# Reading a nanobody interface on phosphoglycerate mutase

The binder covered a surface of short helices and connecting loops, where nonpolar side chains lay among charged and polar ones. The target was the 2,3-diphosphoglycerate-dependent phosphoglycerate mutase of Sphingomonadaceae, and the binder was a nanobody (VHH). All structures and changes in binding came from computation, with nothing measured.

Target sequence: MIDMNDTEQHLKARERWPSVLWLIRHGQSAGNVARDMAMAAGDLRIALDHRDVDVPLSGLGREQARALGHWFASGEEGGRPEIVLASPYARAVQTAELFREAGGCSPALRICVDERLREKEFGILDGLTTLGIREFQPEQADFRKVLGKFYHRPPGGESWVDVIFRLRALLDTVSLHYAGKRVMIVAHQVVVLCLRYIIEHMTEADILAIDREGDIANCAITQYRLERGGPGDGELVLERFNVVAPMIREGTPATREPDQMVAARG

Starting nanobody: QVQLQESGGGLVQPGGSLRLSCAASGSISSFIDMGWYRQPPGKQREWVATIFNFGAIEYADSVKGRFAISRDNAKNTVYLQMNDLKPEDTAVYYCNASRGRSESWGQGTQVTVSS

Computed backbone of the complex, before any changes:
Amino acid sequence: MIDMNDTEQHLKARERWPSVLWLIRHGQSAGNVARDMAMAAGDLRIALDHRDVDVPLSGLGREQARALGHWFASGEEGGRPEIVLASPYARAVQTAELFREAGGCSPALRICVDERLREKEFGILDGLTTLGIREFQPEQADFRKVLGKFYHRPPGGESWVDVIFRLRALLDTVSLHYAGKRVMIVAHQVVVLCLRYIIEHMTEADILAIDREGDIANCAITQYRLERGGPGDGELVLERFNVVAPMIREGTPATREPDQMVAARG
Amino acid sequence: QVQLQESGGGLVQPGGSLRLSCAASGSISSFIDMGWYRQPPGKQREWVATIFNFGAIEYADSVKGRFAISRDNAKNTVYLQMNDLKPEDTAVYYCNASRGRSESWGQGTQVTVSS
């Protein structure tokens, strides 16, 4: 007679996670370009009239997304995603759409928009450069020194902990509905880092050390594969981080500009 | 809704110059970016240059130093000055404009660089 507890645990362990999980940072956006221009000029504000959610890919960002699609179509990743989850932000949706088209994926492949994948919200710091924050919001700059990048929550915005909280809920959804599938997530730099934090069971110090090493390139691939066996049966294991091979192969420039609202590294 | 029309293509010898124009049926000041793409014979369309409404300009490595993009808001026109043309620049050139999530494309103009 089958023990119902044993059957449930076998099913959950066997079906808990995607077989492959790809995390993609969106292609270069107009916001990335505007931020870099503002920082280089010493400006206090980023000169961009659009809500961050509506900021589109740049021309180069569209080419990066197409290069990503061509890379998957060539078979280099061993298969195409069966499920694509995307941030609702225009640049992420556009990246996913261009990937689907260039990758030769079925037009019926759904790009599932999920608000839990949205960029870290910056509240009253939105649209300010590092210098603008010190000029217009000096108390927040001081709080960030005290609390650190991980815990500081600007008014109207989020800390990394807030992002981690909503991403744990996102991963629960993935484990309930997409086990055994090949899943791609198209989102933002902080989202990729916070997913690494969760999946790899990191500490604050661990993920901030990775963040200090450099920015995630636009359209870069971070890949996990489901591994079984041993005490950690049924867990996602990182195979590659921040890979720009698709852009390199096509001769498309790789870019690493921080998102408009994520100004400072570490 | 906004229509884009390219002009200025043609046949030119290697080392020559052409100036492409992209006339918009309405104001271009509200587009976040406008740019040029090209499709060489038998190849996929590739990005050439972008000009942003905040003043930044970007070029593909293959054209940097030879091509110059500019815009004239009063004439609702974007230009691509192409100098030192090479046979590899042979393509249909398309104008593109982006406003948030929507974008517009022109119908293209042929540029042929041959001896």
């Amino acid at each position: 007679m089958i023990d119902m507890n044993d059957t449930e645990q076998h099913l959950k362990a066997r079906e808990r996670w995607p077989s492959v999980l790809w995390l993609i940072r969106h292609g270069q956006s107009a916001g990335n370009v505007a931020r870099d221009m503002a920082m280089a000029a010493g400006d206090l504000r980023i000169a961009l009239d659009h809500r961050d959610v509506d900021v589109p890919l740049s021309g180069l960002g569209r080419e990066q997304a197409r290069a990503l699609g061509h890379w998957f179509a060539s078979g280099e990743e061993g298969g195409r995603p069966e499920i694509v989850l995307a941030s609702p932000y225009a640049r992420a949706v556009q990246t996913a759409e261009l990937f689907r088209e260039a990758g030769g994926c079925s037009p019926a492949l759904r790009i599932c928009v999920d608000e839990r994948l949205r960029e870290k919200e910056f509240g009253i710091l939105d649209g300010l450069t590092t210098l603008g924050i010190r000029e217009f919001q000096p108390e927040q700059a001081d709080f960030r020194k005290v609390l650190g990048k991980f815990y500081h929550r600007p008014p109207g915005g989020e800390s990394w902990v807030d992002v981690i909280f909503r991403l744990r809920a996102l991963l629960d959804t993935v484990s309930l509905h997409y086990a055994g599938k090949r899943v791609m997530i198209v989102a933002h730099q902080v989202v990729v880092l916070c997913l690494r934090y969760i999946i790899e069971h990191m500490t604050e110090a661990d993920i901030l050390a990775i963040d200090r090493e450099g920015d995630i390139a636009n359209c870069a691939i971070t890949q996990y594969r489901l591994e079984r066996g041993g005490p950690g049966d049924g867990e996602l294991v990182l195979e590659r981080f921040n890979v720009v091979a698709p852009m390199i192969r096509e001769g498309t420039p790789a870019t690493r500009e921080p998102d408009q609202m994520v100004a400072a590294r570490g | 809704q906004v229509q884009l029309q390219e002009s200025g293509g043609g046949l030119v010898q290697p080392g020559g110059s052409l100036r492409l124009s992209c006339a918009a049926s309405g104001s271009i000041s509200s587009f976040i970016d406008m740019g040029w793409y090209r499709q060489p014979p038998g190849k996929q369309r590739e990005w050439v240059a972008t000009i942003f409404n905040f003043g930044a300009i970007e070029y593909a490595d293959s054209v940097k130093g030879r091509f110059a993009i500019s815009r004239d808001n009063a004439k609702n026109t974007v230009y691509l000055q192409m100098n030192d043309l090479k046979p590899e620049d042979t393509a249909v050139y398309y104008c593109n404009a982006s406003r948030g999530r929507s974008e517009s494309w022109g119908q293209g103009t042929q540029v042929t660089v041959s001896s």

Residues are numbered sequentially along each chain, not by an antibody scheme. Each design was compared with its parent, the best design up to that point.

## 1. F54K

With F54K in CDR2, predicted affinity fell sharply. The binder's Phe54 had packed against target Val33, Ala34, Met37 and Leu48. Lysine exchanged that packing for a salt bridge to target Asp49, and an exposed ion pair was probably poor compensation for uncovering a hydrophobic patch.

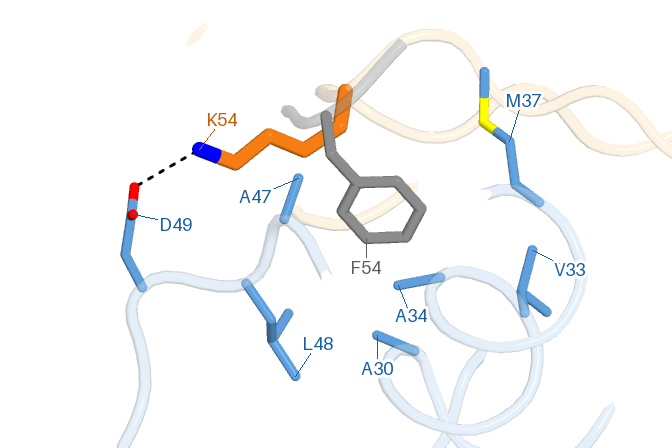
F54K near target Val33, Met37, Leu48 and Asp49, with the old side chain in gray, the new in orange and target residues in blue. Only one of the repeated predictions is pictured each time, with dashes for its possible hydrogen bonds; the text counts only contacts that most of the models share.

## 2. G55I

G55I, also in CDR2, brought a large fall in predicted affinity. The binder's Gly55 had only grazed target Met37, and the mutant had no reliable pose. The loop may have needed a backbone shape that glycine adopts easily and branched isoleucine resists.

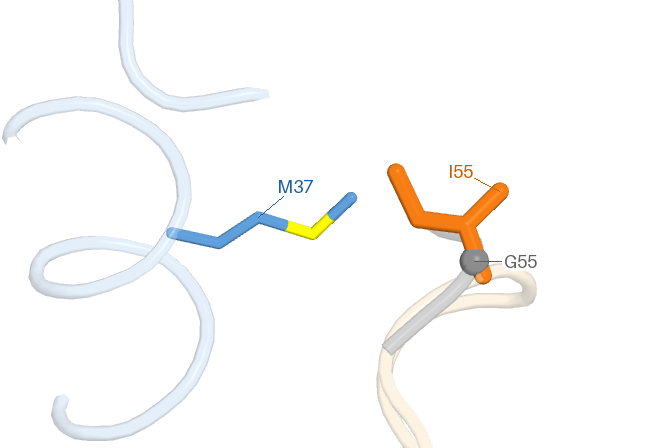
G55I overlaid on the parent's pose, beside target Met37.

## 3. F52W/R101S

Predicted affinity fell with F52W in CDR2 and R101S in CDR3. Tryptophan kept Phe52's packing on target Ala30, Val33 and Ser58 and added Gln28 and Ser29. The binder's Arg101 had hydrogen-bonded to the backbone of target Pro88 and packed on Ala90, whereas the short serine merely brushed target Gln94. Either mutation could have been responsible.

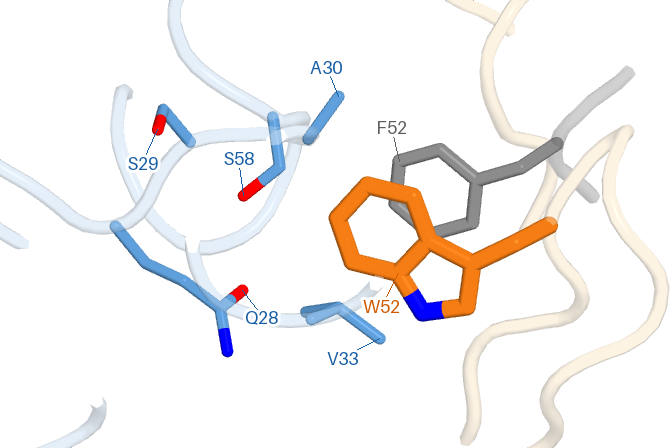
F52W among target Gln28, Ser29, Ala30, Val33 and Ser58.

## 4. F54L/G55L

The CDR2 pair F54L/G55L made predicted affinity fall steeply. No dependable pose emerged to compare with Phe54's packing or Gly55's light touch on target Met37. Leucine is hydrophobic but lacks a flat ring, and replacing the glycine may have strained the loop. These effects could not be separated.

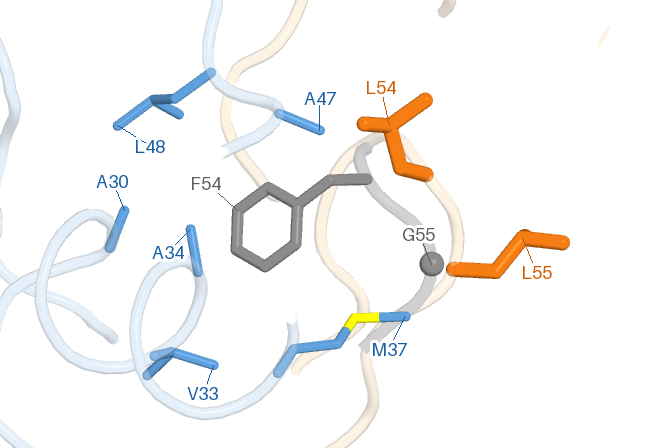
F54L/G55L overlaid on the parent's pose, near target Val33, Ala34, Met37 and Leu48.

## 5. G100A/S102R

With G100A/S102R in CDR3, predicted affinity rose, and this design became the parent. Like the glycine, Ala100 lightly touched target Asp54, Pro56 and Gln94, and it also approached His50 and Ala90. Neither serine nor arginine at 102 made a lasting contact.

Elsewhere, the binder's Arg101 gained a salt bridge to target Asp54, and its Ile32 gained packing on target Ala30 and Leu48. The pair may have settled CDR3 into a better shape, though neither mutation could be credited alone.

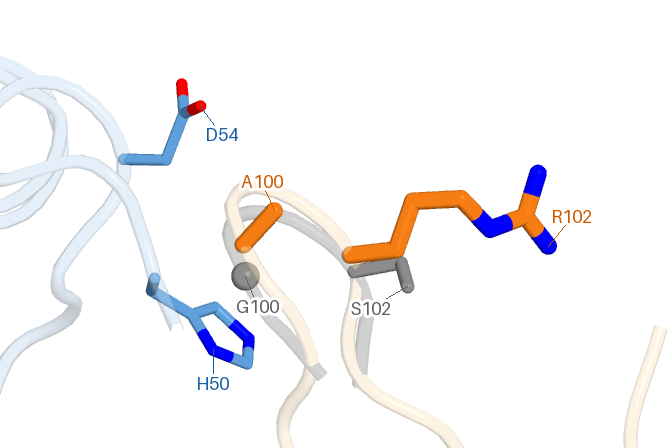
G100A/S102R with target His50 and Asp54.

## 6. F52W/R99H

F52W in CDR2, combined with R99H in CDR3, caused a large fall in predicted affinity. Tryptophan added target Ser29 to phenylalanine's contacts, while histidine lost Arg99's faint contact with target His50. The pose shifted, and the binder's Ile32 left target Leu48 and His50. The larger ring may have displaced the binder, but F52W was never tested alone.

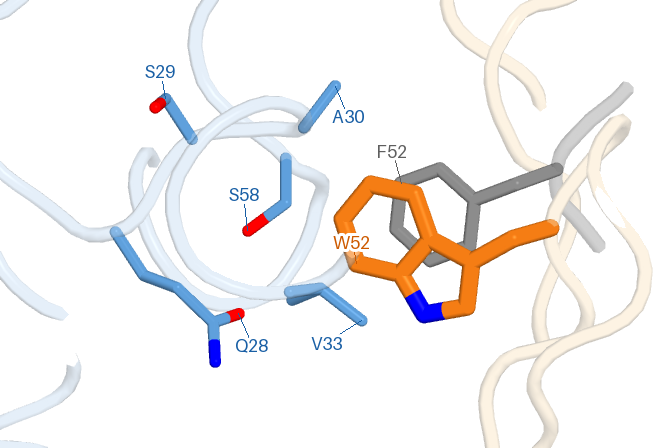
F52W beside target Ser29, Ala30, Val33 and Ser58.

## 7. F54G

Predicted affinity fell a long way with F54G in CDR2. The mutation removed the ring that had covered target Val33, Ala34, Met37, Ala47 and Leu48, and the complex could no longer be modelled with confidence. This suggested that Phe54 anchored the binder.

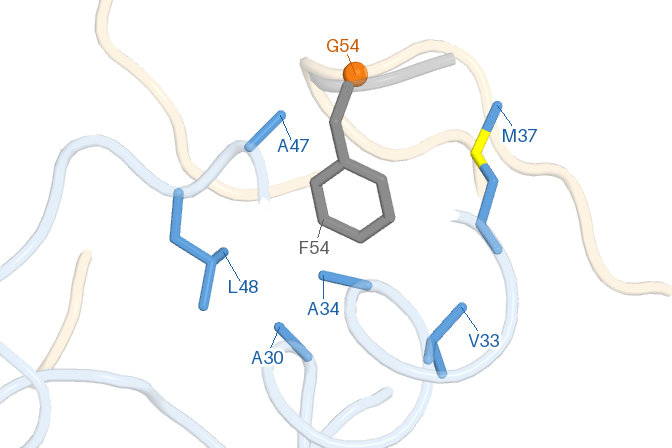
F54G overlaid on the parent's pose, facing target Val33, Ala34, Met37, Ala47 and Leu48.

## 8. N53T

N53T in CDR2 led to a fall in predicted affinity. The binder's Asn53 had hydrogen-bonded to target Asp49, while threonine held no stable contact. Its hydroxyl sits closer to the backbone than asparagine's amide and probably could not reach the carboxylate.

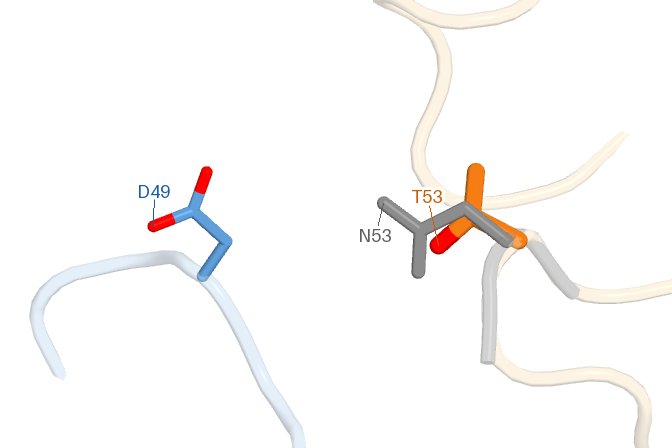
N53T beside target Asp49.

## 9. S98Q

S98Q in CDR3 produced a rise in predicted affinity and was carried forward. The binder's Ser98 had hydrogen-bonded to target Arg62. Glutamine kept that bond, added bonds to target Gln94 and the Leu57 backbone, and packed on Pro56. The binder's framework Tyr37 also came to rest on Arg62. A longer side chain able both to donate and to accept hydrogen bonds apparently suited this polar site.

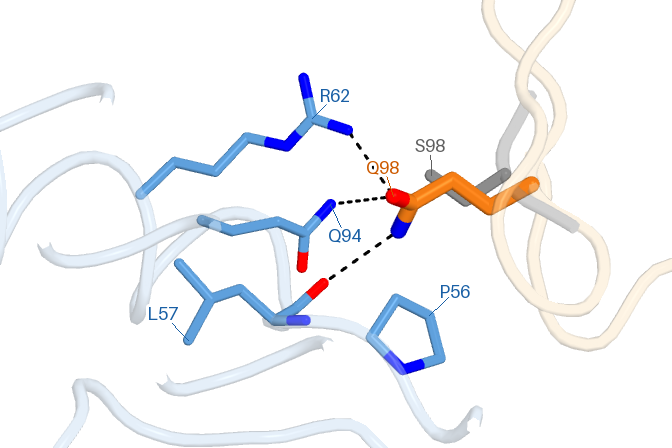
S98Q among target Pro56, Leu57, Arg62 and Gln94.

## 10. I32P

With I32P in CDR1, predicted affinity fell heavily. The binder's Ile32 had packed on target Ala30, Leu48, His50 and Pro56, of which proline retained only His50. Proline also restricts the backbone and lacks an amide hydrogen, so it may have distorted the loop.

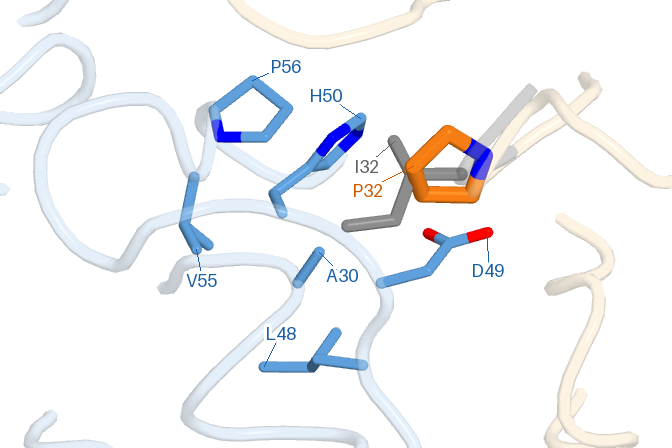
I32P near target Ala30, Leu48, His50 and Pro56.

## 11. S30E/Q98E

Predicted affinity fell when S30E in CDR1 was joined with Q98E in CDR3. Glu30 lost serine's marginal contact with target His50. Glu98 still bonded to target Gln94, but it lost Pro56 and the Leu57 backbone, and packed on Arg62 instead of hydrogen-bonding to it. A carboxylate cannot donate hydrogen bonds as an amide does, which may have mattered, although S30E could also have contributed.

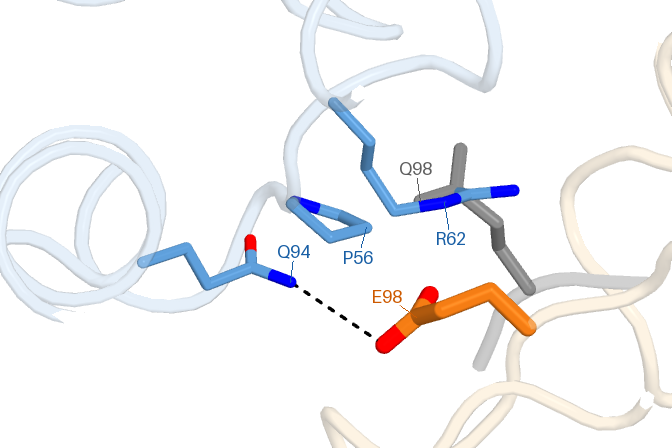
Q98E near target Pro56, Arg62 and Gln94, with the parent overlaid on the new pose.

## 12. F54W/A56S

The CDR2 mutations F54W/A56S made predicted affinity fall. Tryptophan covered much the same patch as phenylalanine, gaining target Ala30 and losing Ala47. Ser56, like alanine, only skimmed target Val33 and Met37. However, the binder's Asn53 lost its bond to target Asp49, and its Ile32 left target Ala30 and Leu48. The bulkier ring may have crowded these neighbors, though the serine's role remained unresolved.

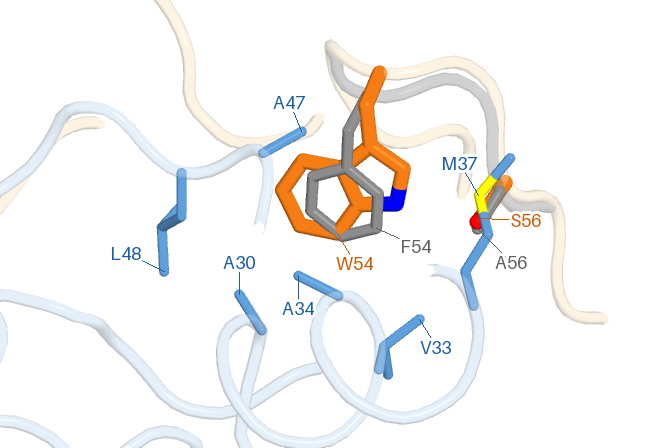
F54W/A56S near target Ala30, Val33, Ala34, Met37 and Leu48.

## 13. I32N

I32N in CDR1 left predicted affinity essentially unchanged, so the parent was kept. Asparagine gave up isoleucine's packing on target Ala30 and Leu48, but stayed on Pro56 and hydrogen-bonded to His50. The binder's Asp33 also gained a salt bridge to target Arg62. Polar gains may have offset the lost packing, which suggested that proline's cost had involved its backbone or the loss of Pro56.

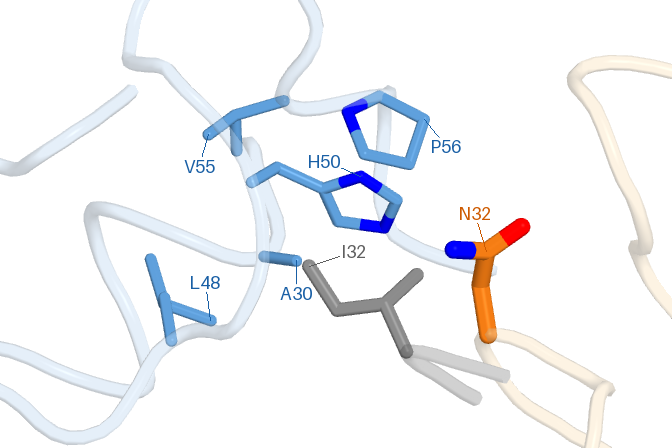
I32N among target Ala30, Leu48, His50 and Pro56.

## 14. E58D

Predicted affinity held about level with E58D in CDR2, and the parent again stood. The binder's Glu58 had packed on target Val33, whereas the shorter aspartate only grazed Val33 and Gln28. That packing seemed to contribute little.

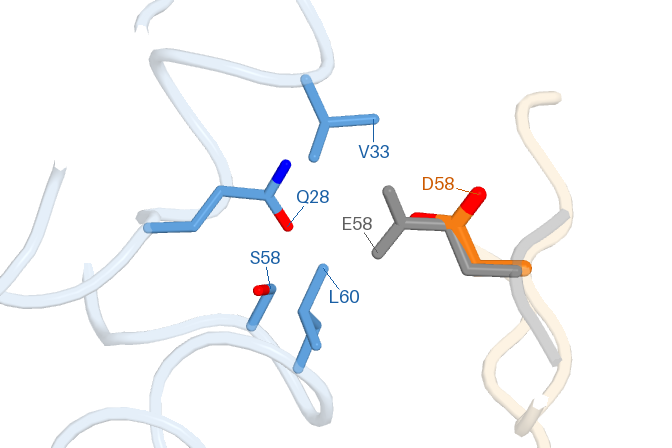
E58D near target Gln28 and Val33.

## 15. A100Y/E103N

A100Y/E103N in CDR3 was followed by a steep fall in predicted affinity. In the parent, the Ala100 backbone had hydrogen-bonded to target His50, and tyrosine packed on it instead. Asn103 reduced glutamate's salt bridge with target Arg62 to a hydrogen bond. The binder's Asn53 and Arg101 also lost bonds to target Asp49 and the Val53 backbone, respectively. Added bulk, lost charge or both could have been the cause.

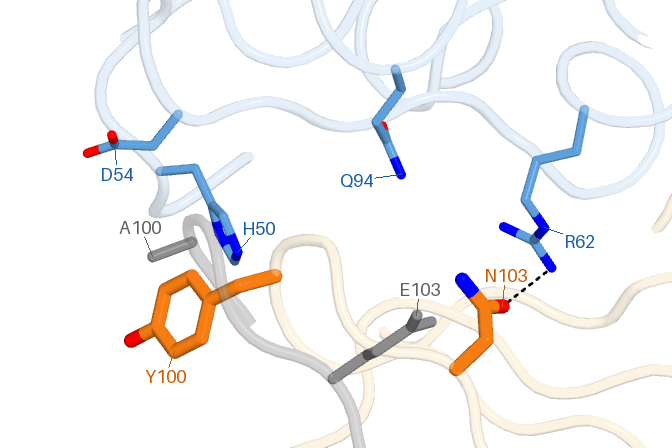
A100Y/E103N with target His50, Asp54, Arg62 and Gln94.

## What the target wanted

The best design was design 9, carrying S98Q/G100A/S102R. Its interface was modelled with confidence, and its predicted affinity was far above that of the starting nanobody.

Final nanobody: QVQLQESGGGLVQPGGSLRLSCAASGSISSFIDMGWYRQPPGKQREWVATIFNFGAIEYADSVKGRFAISRDNAKNTVYLQMNDLKPEDTAVYYCNAQRARRESWGQGTQVTVSS

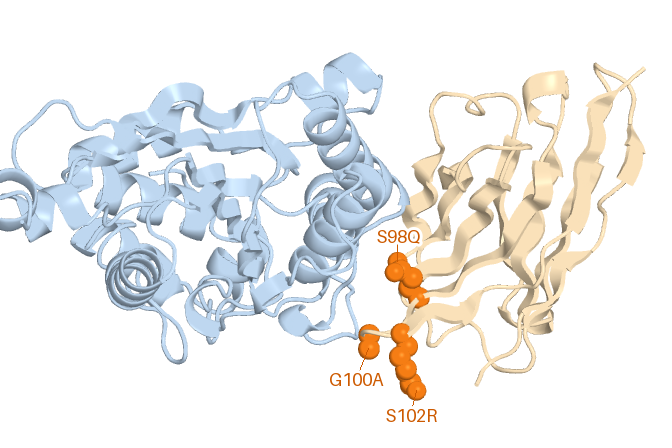
The final complex, with the target in pale blue, the binder in pale orange and side chains that differ from the start as orange spheres.

In CDR2, the predictions favored Phe54 on the target's hydrophobic patch around Val33, Met37 and Leu48, supported by Phe52, Asn53 bonding to target Asp49, and glycine at 55. In CDR3, they favored a neutral amide at 98 reaching target Leu57, Arg62 and Gln94, and Ala100 together with Arg102. The best design also paired binder Arg101 with target Asp54 and binder Glu103 with target Arg62, while framework Tyr37 and Trp47 packed on the Arg62 helix.

Binder position 32 tolerated asparagine, and 58 tolerated aspartate. The predictions argued against lysine or glycine at 54, isoleucine at 55, threonine at 53 and proline at 32. Larger rings at 52, 54 or 100, glutamate at 98, and loss of charge at 101 or 103 also appeared unfavorable, although these were only tested alongside other mutations.